The target is a histidine kinase from Cyanobacteriota, possibly just one domain of it.

Target sequence: MSIPCQIVVEGNPAIIYASRNGAPDKVRRILKPFLGKFCQEREAAGEYHDTPECLVAQIVVRFGFEICEDDFSNLKVSMTYDPNAEYIYSVESDLTVQVWIPEEEYRQNPALGLKGCRLLPEEGWKID

Starting nanobody (numbered sequentially, like the target): EVQLVESGGGLVQAGGSLRLSCVASGITLSGHITAWYRQPPGNERDWVATIKGSMLNYADSVKGRFTVSRDNAKNTLYLQMNSLEPEDTATYYCWDAKENIWGQGTLVTVSS

The predicted pose of the binder on its target:
């Protein structure tokens, strides 16, 4: 299934783009357990603050392999939003994730980022 | 114990204005993604506006007429609605993303 998405992390300007497998049920299945484990490992190490740079890097490694399906050209990191994204996931500083849908305004001007998107309240999740 | 309570709805003539309030208790709204939604009679709930930090998003149908804001000291989310149209008739809800909770709604009726 070719559903492109983007993941953004609060506090870091990098934008992770995947060209497929970006629907909420698929992304949640992969990202939610990882974020839970990430949180536990930081607490066990005595680090109570997220480091967005580290989180971005670990998402790329873990999420990219699960989503790429052996074609790493399906994943990229950029400083610019892609107009083709069908979903954007924002990972907040408390590691909750919100799901956004780009609107026509975003399609015409992707530099708007989340400002050009509407929020899907029932698709988001928080760390358990 | 966590609650969002909307107020400020009522009957207004087309072209008029209303200001809705959503007061939070049991949580602090500062730093949260918060939003307004509305449900027209007999229809599904529609997104109206979102606040994320300093970012303010609006549905195309309300852009230029509605303004969302938050007063962190009062723990209150606001929706200023100007140039109201009959199509704006709906129950308006506030929502907090972090807790995934809704208020009970406030009815706005815009008569022609």
């Amino acid at each position: 299934m070719s559903i492109p998405c983007q993941i953004v992390v609060e506090g870091n300007p990098a934008i992770i783009y995947a060209s497929r497998n970006g629907a909420p049920d698929k992304v949640r299945r992969i990202l939610k357990p990882f974020l839970g484990k990430f949180c536990q490992e930081r607490e066990a190490a005595g680090e109570y603050h997220d480091t967005p740079e580290c989180l971005v890097a670990q998402i790329v490694v873990r999420f990219g392999f699960e989503i790429c399906e052996d074609d790493f050209s399906n994943l990229k990191v950029s400083m610019t939003y892609d107009p083709n994204a069908e979903y954007i996931y924002s990972v907040e500083s408390d590691l909750t994730v919100q799901v956004w849908i780009p609107e026509e305004e975003y399609r015409q001007n992707p530099a708007l980022g989340l400002k050009g998107c509407r929020l899907l309240p029932e698709e988001g999740w928080k760390i358990d | 114990e966590v609650q969002l309570v909307e107020s400020g709805g009522g009957l207004v003539q087309a072209g008029g204005s209303l200001r809705l309030s959503c007061v939070a208790s049991g949580i602090t709204l500062s730093g949260h993604i918060t939003a307004w939604y509305r449900q027209p009679p007999g229809n599904e709930r529609d997104w109206v506006a979102t606040i994320k930090g300093s970012m303010l998003n609006y549905a195309d149908s309300v852009k230029g007429r509605f303004t969302v804001s938050r007063d962190n000291a009062k723990n209150t989310l606001y929706l200023q609605m100007n140039s109201l149209e009959p199509e704006d008739t709906a129950t308006y809800y506030c929502w907090d993303a972090k807790e995934n909770i809704w208020g009970q709604g406030t009815l706005v009726t815009v008569s022609s």

All structures and binding effects here, however plausible, were computed rather than measured.

## Step 1: positions 29 and 54

The binder's first replacements were L to I at position 29 (CDR1) and S to D at position 54 (CDR2). Neither old residue touched the target steadily. According to the prediction, the pair made the binder better at holding the target, and it became the current lead. The new residues made no steady contact either, so the contacts left the gain unexplained.

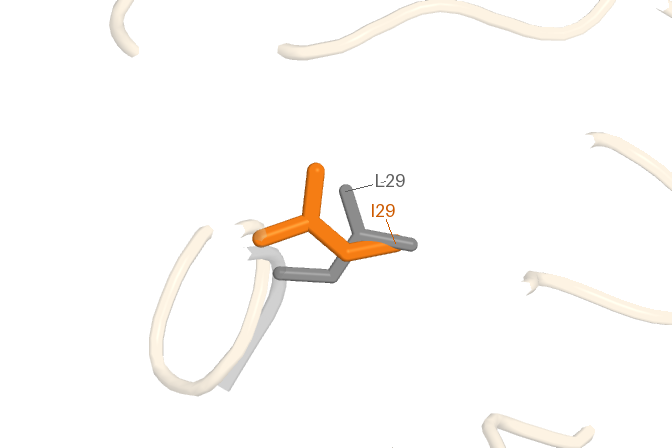
L to I at position 29, with no target residue near enough to draw; close-ups show old side chains in gray, new ones in orange and target residues in blue. Throughout, dashed lines are the polar contacts of just the one model drawn; only those that persist from model to model count as bonds in the text.

## Step 2: positions 33 and 56

Next came I to K at position 33 (CDR1) and L to G at position 56 (CDR2). I33 had rested against target E92, while L56 grazed target K115. What the pair produced was much weaker predicted binding. No reliable pose emerged; lysine may have fitted poorly, or glycine may have loosened CDR2.

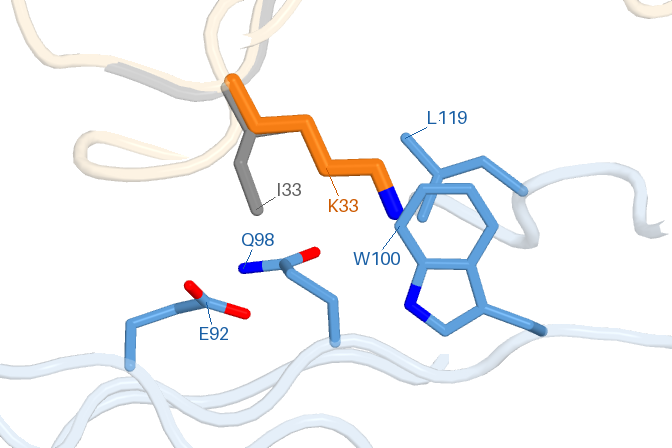
I to K at position 33, overlaid on the earlier pose, with target E92, Q98, W100 and L119.

## Step 3: position 97

A to Y at position 97 (CDR3) replaced an alanine lying against target Q98. With this applied, the modelled grip weakened sharply. The binder could not be placed with confidence, perhaps because a large ring had no room against that target strand.

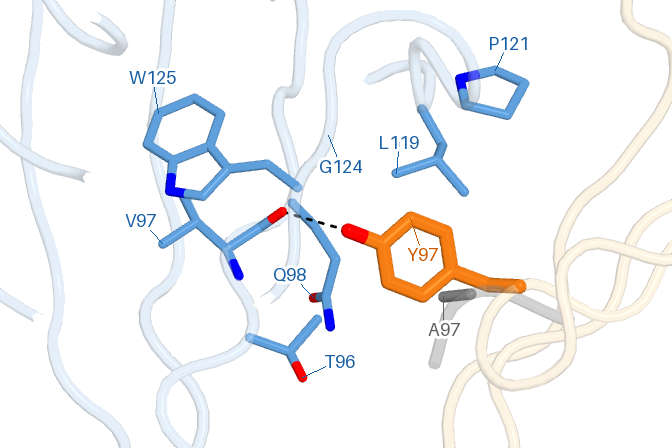
A to Y at position 97, with target Q98, L119 and P121.

## Step 4: position 33

I to T at position 33 was tried alone, replacing the isoleucine beside target E92. The prediction had the binder holding the target far better, and this became the current lead. T33 hydrogen-bonded to target Q98 and packed against both it and W100. Binder K52 also gained a hydrogen bond to Q98, and binder N100 met target E122. Threonine probably suited this partly polar strand surface by keeping a branched shape while adding a hydroxyl.

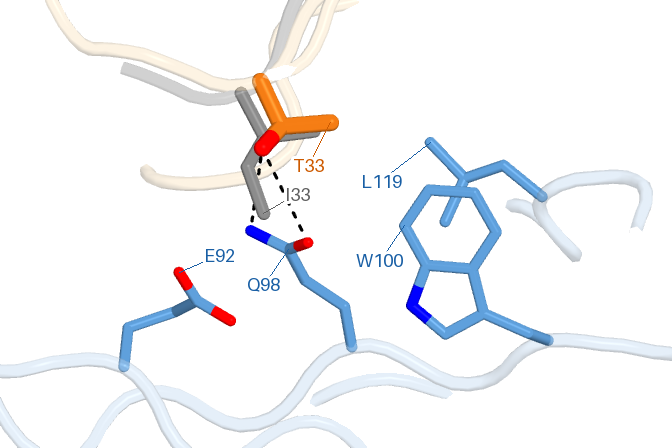
I to T at position 33, with target E92, Q98 and W100.

## Step 5: positions 29 and 33

I to L at position 29 and T to I at position 33 restored two starting residues. I29 had no steady contact, whereas T33 engaged target Q98 and W100. The result was much weaker predicted binding. L29 made no steady contact, I33 leaned on target E92 and Q98, and the hydrogen bonds to Q98 from positions 33 and 52 vanished. That mirrored step 4, pointing to position 33 as the likely cause.

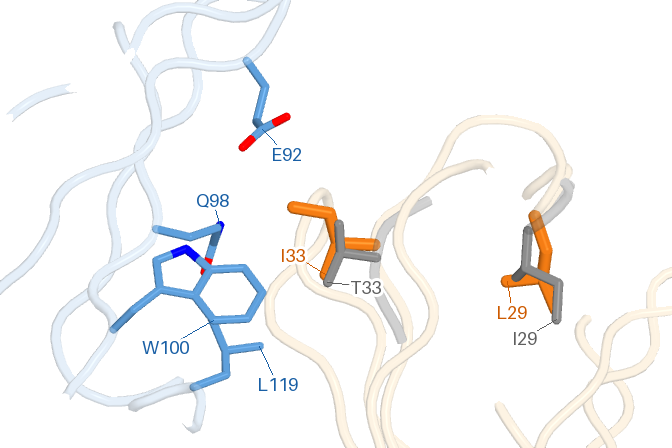
T to I at position 33 and I to L at position 29, with target E92, Q98 and W100.

## Step 6: positions 98 and 99

K to E at position 98 and E to Q at position 99 changed CDR3 residues that formed salt bridges with target D94 and K126, respectively. Once both were applied, the computed hold weakened greatly. There was no dependable pose. Putting an acid by D94 and neutralizing the partner of K126 plausibly spoiled both pairings, though their shares could not be separated.

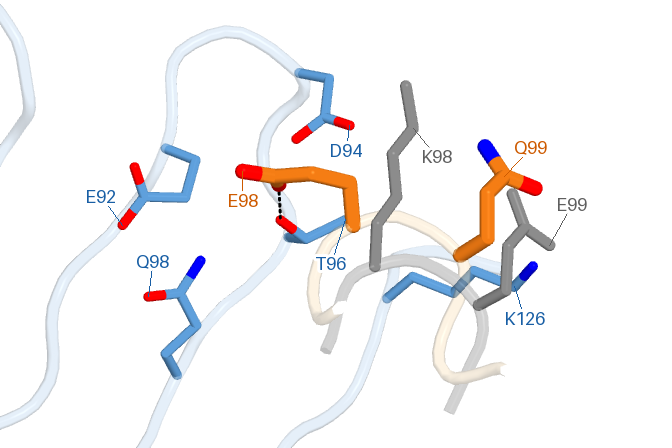
K to E at position 98 and E to Q at position 99, with target D94 and K126.

## Step 7: positions 56 and 57

This step combined L to I at position 56 with N to E at position 57, both in CDR2. The backbone of L56 had hydrogen-bonded to target K115; N57 lay against K115 and bonded to the backbone of target L114 and C117. The pair was predicted to make the binder far worse at holding the target. No convincing pose was found, and a longer, charged residue at 57 may have fitted badly against that backbone.

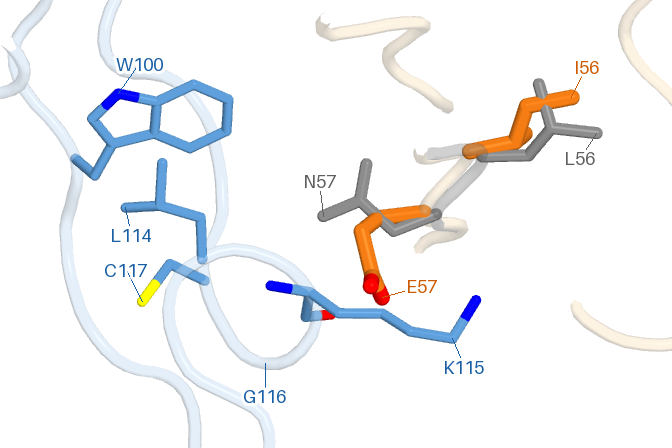
N to E at position 57 and L to I at position 56, overlaid on the earlier pose, with target L114, K115 and C117.

## Step 8: positions 33 and 55

T to V at position 33 came with M to W at position 55 (CDR2). T33 had bonded to target Q98, and M55 nestled against target W100, L114 and K115. Together they produced far weaker predicted binding. The pose was uncertain. Valine resembles threonine but lacks its hydroxyl, a plausible cause, although tryptophan's bulk could also have mattered.

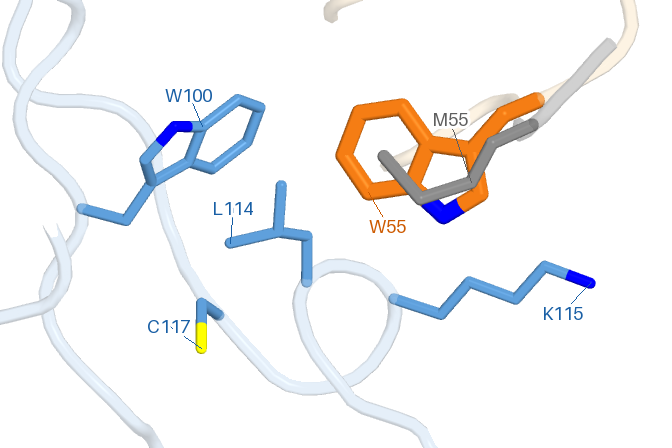
M to W at position 55, with target W100, L114 and K115.

## Step 9: positions 33 and 100

The replacements were T to K at position 33, which contacted target Q98 and W100, and N to Y at position 100 (CDR3), which touched target E122. With both applied, the modelled interaction weakened severely. As with the earlier K33 variant, no pose was trustworthy. Lysine may have been too long here, though it was never tested alone.

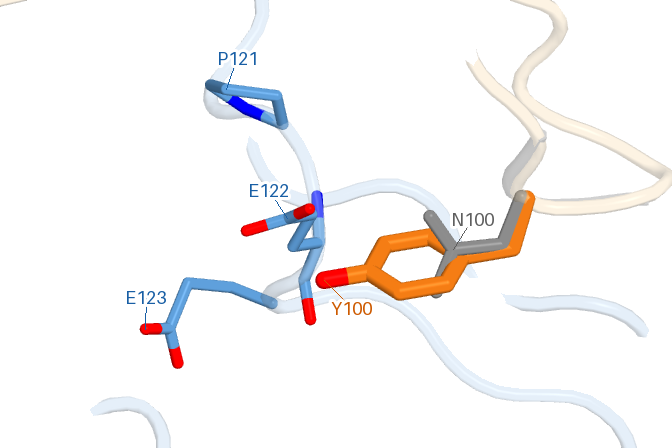
N to Y at position 100, overlaid on the earlier pose, with target P121, E122 and E123.

## Step 10: position 33

T to P at position 33 replaced the threonine bonded to target Q98. According to the prediction, this left the binder much worse at holding the target. P33 still touched Q98, but the hydrogen bond and the contact with target W100 were gone, as was the bond from binder K52 to Q98. A new bond from binder H32 to target D94 apparently could not compensate.

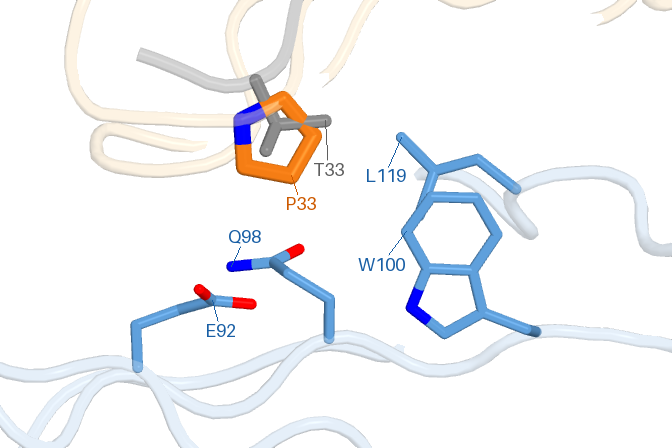
T to P at position 33, with target Q98 and W100.

## Step 11: positions 57 and 100

N to K at position 57 was paired with N to R at position 100. N57 had bonded to the target backbone at L114 and C117, and N100 touched target E122. What followed was much weaker predicted binding. Without a reliable pose the cause was unclear, but a long, positive residue beside target K115 was one suspect.

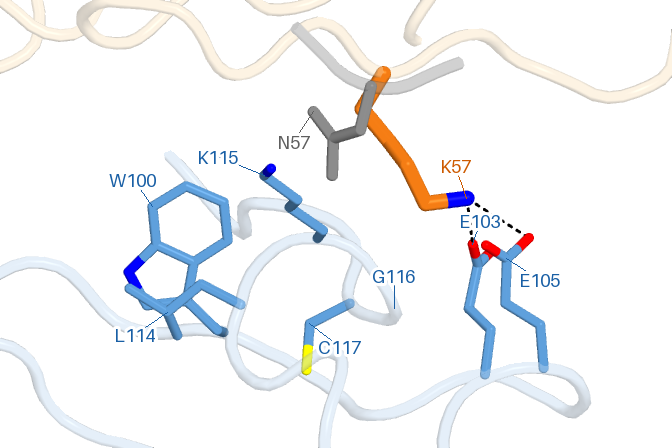
N to K at position 57, with target L114, K115 and C117.

## Step 12: position 35

A to I at position 35 (CDR1) changed a residue that only brushed target L119. When it was applied, the computed hold weakened markedly. No pose could be trusted. The larger, branched side chain may have crowded L119 or the binder's own neighboring residues.

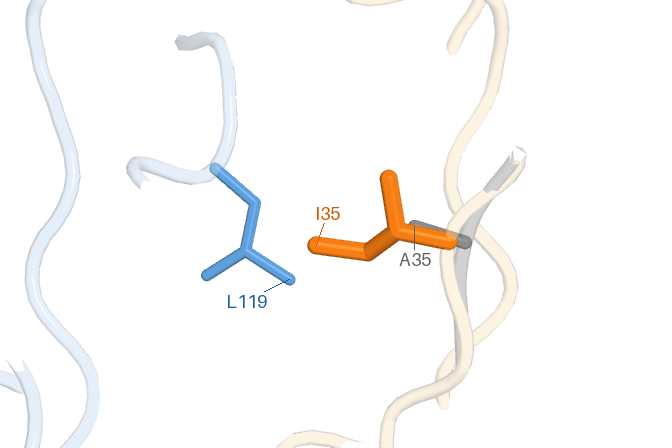
A to I at position 35, overlaid on the earlier pose, with target L119.

## Step 13: position 57

N to R at position 57 was the only replacement, at the asparagine contacting target L114, K115 and C117. It was predicted to make the binder far worse at holding the target. The pose was again unresolved, and this time position 57 alone was responsible. Arginine's length, or its charge near K115, was the likely problem.

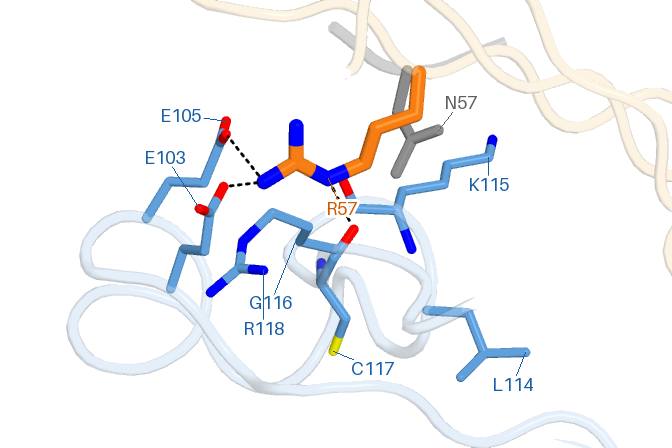
N to R at position 57, with target L114, K115, C117 and R118.

## Step 14: positions 34 and 57

T to L at position 34 (CDR1) accompanied N to S at position 57. T34 had no steady contact, while N57 still had its two bonds to the target backbone. The pair produced tighter predicted binding and became the current lead. L34 made no steady contact, and S57 kept only the packing against target K115, so those bonds were evidently dispensable here. A small, neutral serine may have fitted easily, or leucine may have steadied the fold; the contacts did not settle it.

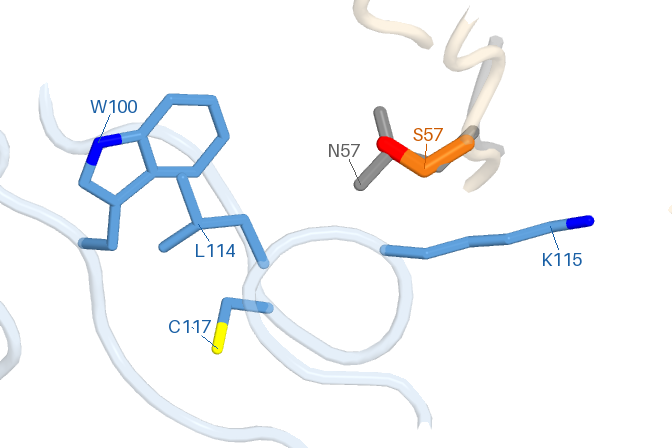
N to S at position 57, with target L114, K115 and C117.

## Step 15: positions 50 and 57

T to Y at position 50 (CDR2) joined S to D at position 57. T50 had rested on target W100, and S57 on target K115. With these applied, the modelled grip weakened substantially. Y50 packed against target W100 and L119 and bonded to the backbone of L114 and K115, but binder M55 lost W100. D57 still touched K115 but sat near the like-charged target E105. Repulsion or the disturbed M55 packing may have outweighed the added contacts.

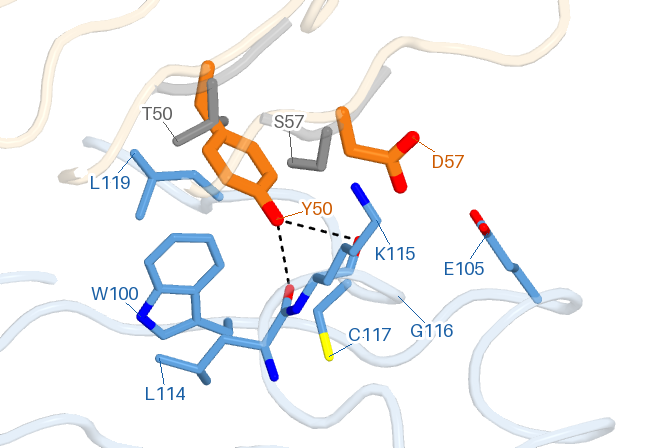
T to Y at position 50 and S to D at position 57, with target W100, E105, K115 and L119.

## Step 16: positions 50 and 97

T to D at position 50 and A to Q at position 97 replaced residues lying against target W100 and Q98, respectively. The prediction made this binder far worse at holding the target. It had no credible pose. A charge against the tryptophan ring, extra bulk at 97, or both could have been responsible.

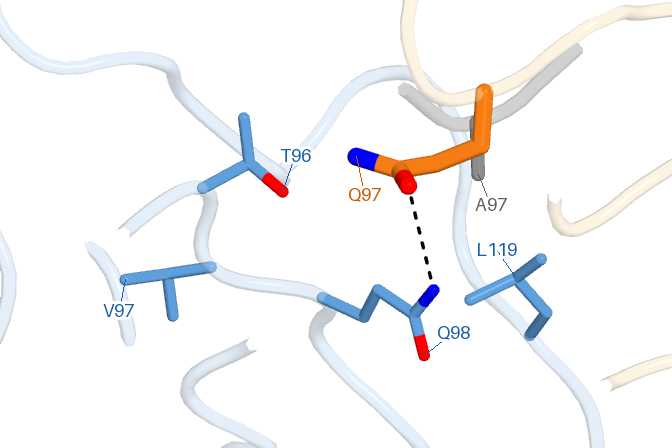
A to Q at position 97, with target T96, V97, Q98 and L119.

## Step 17: positions 55 and 100

M to W at position 55 was combined with N to R at position 100. M55 had packed against target W100, L114 and K115, while N100 now only skimmed target E122. Predicted binding was essentially unaltered, and the current lead stayed.

W55 kept the same partners. R100 bonded to the backbone of target P121 and G124 and lay against G124 and W125. However, binder W95, E99 and W102 lost their respective contacts with target L119, K126 and E122, so gains and losses may have cancelled. This tolerance suggested that V33 and K57 were the likelier problems in steps 8 and 11, although the background had since changed.

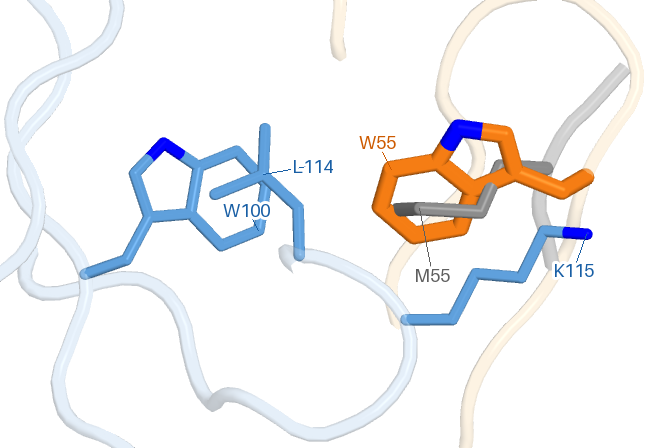
M to W at position 55, with target W100, L114 and K115.

## The resulting design

The best design came from step 14 and carried I29, T33, L34, D54 and S57. It was predicted to bind far better than the start, with a confidently modelled interface.

Final sequence: EVQLVESGGGLVQAGGSLRLSCVASGITISGHTLAWYRQPPGNERDWVATIKGDMLSYADSVKGRFTVSRDNAKNTLYLQMNSLEPEDTATYYCWDAKENIWGQGTLVTVSS

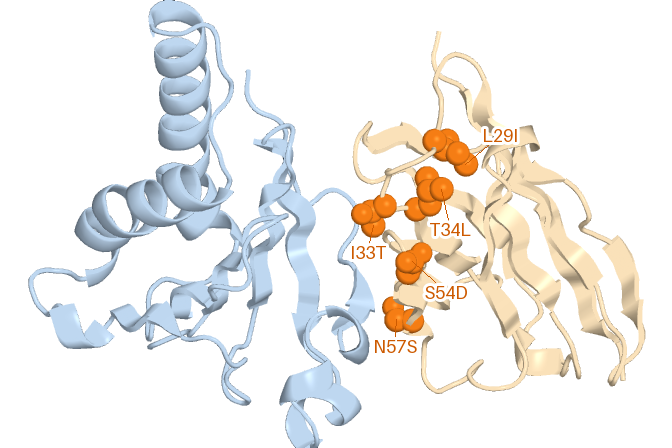
The final complex, with the target pale blue, the binder pale orange and side chains that differ from the start as orange spheres.

## What this target wants

The predictions favored threonine at binder position 33 most clearly, hydrogen-bonding to target Q98 and packing against W100. Around it, binder T50, K52 and M55 covered target W100, with K52 also pairing with E92. They favored alanine at 35 and 97, and a small, neutral residue at 57 beside target K115.

The favored designs kept binder K98 and E99 opposite target D94 and K126. Binder Y37, W95 and W102 supplied aromatic contacts along target L119 to E122, W47 met target R118, and K63 paired with target E105, though these five were never varied.

The predictions argued against losing the hydroxyl at 33, enlarging 35 or 97, placing either charge at 57, or disrupting the two CDR3 salt bridges together. Tyrosine and aspartate at 50 also looked unfavorable, but, like most of the charged residues at 57, they were only tested alongside other replacements.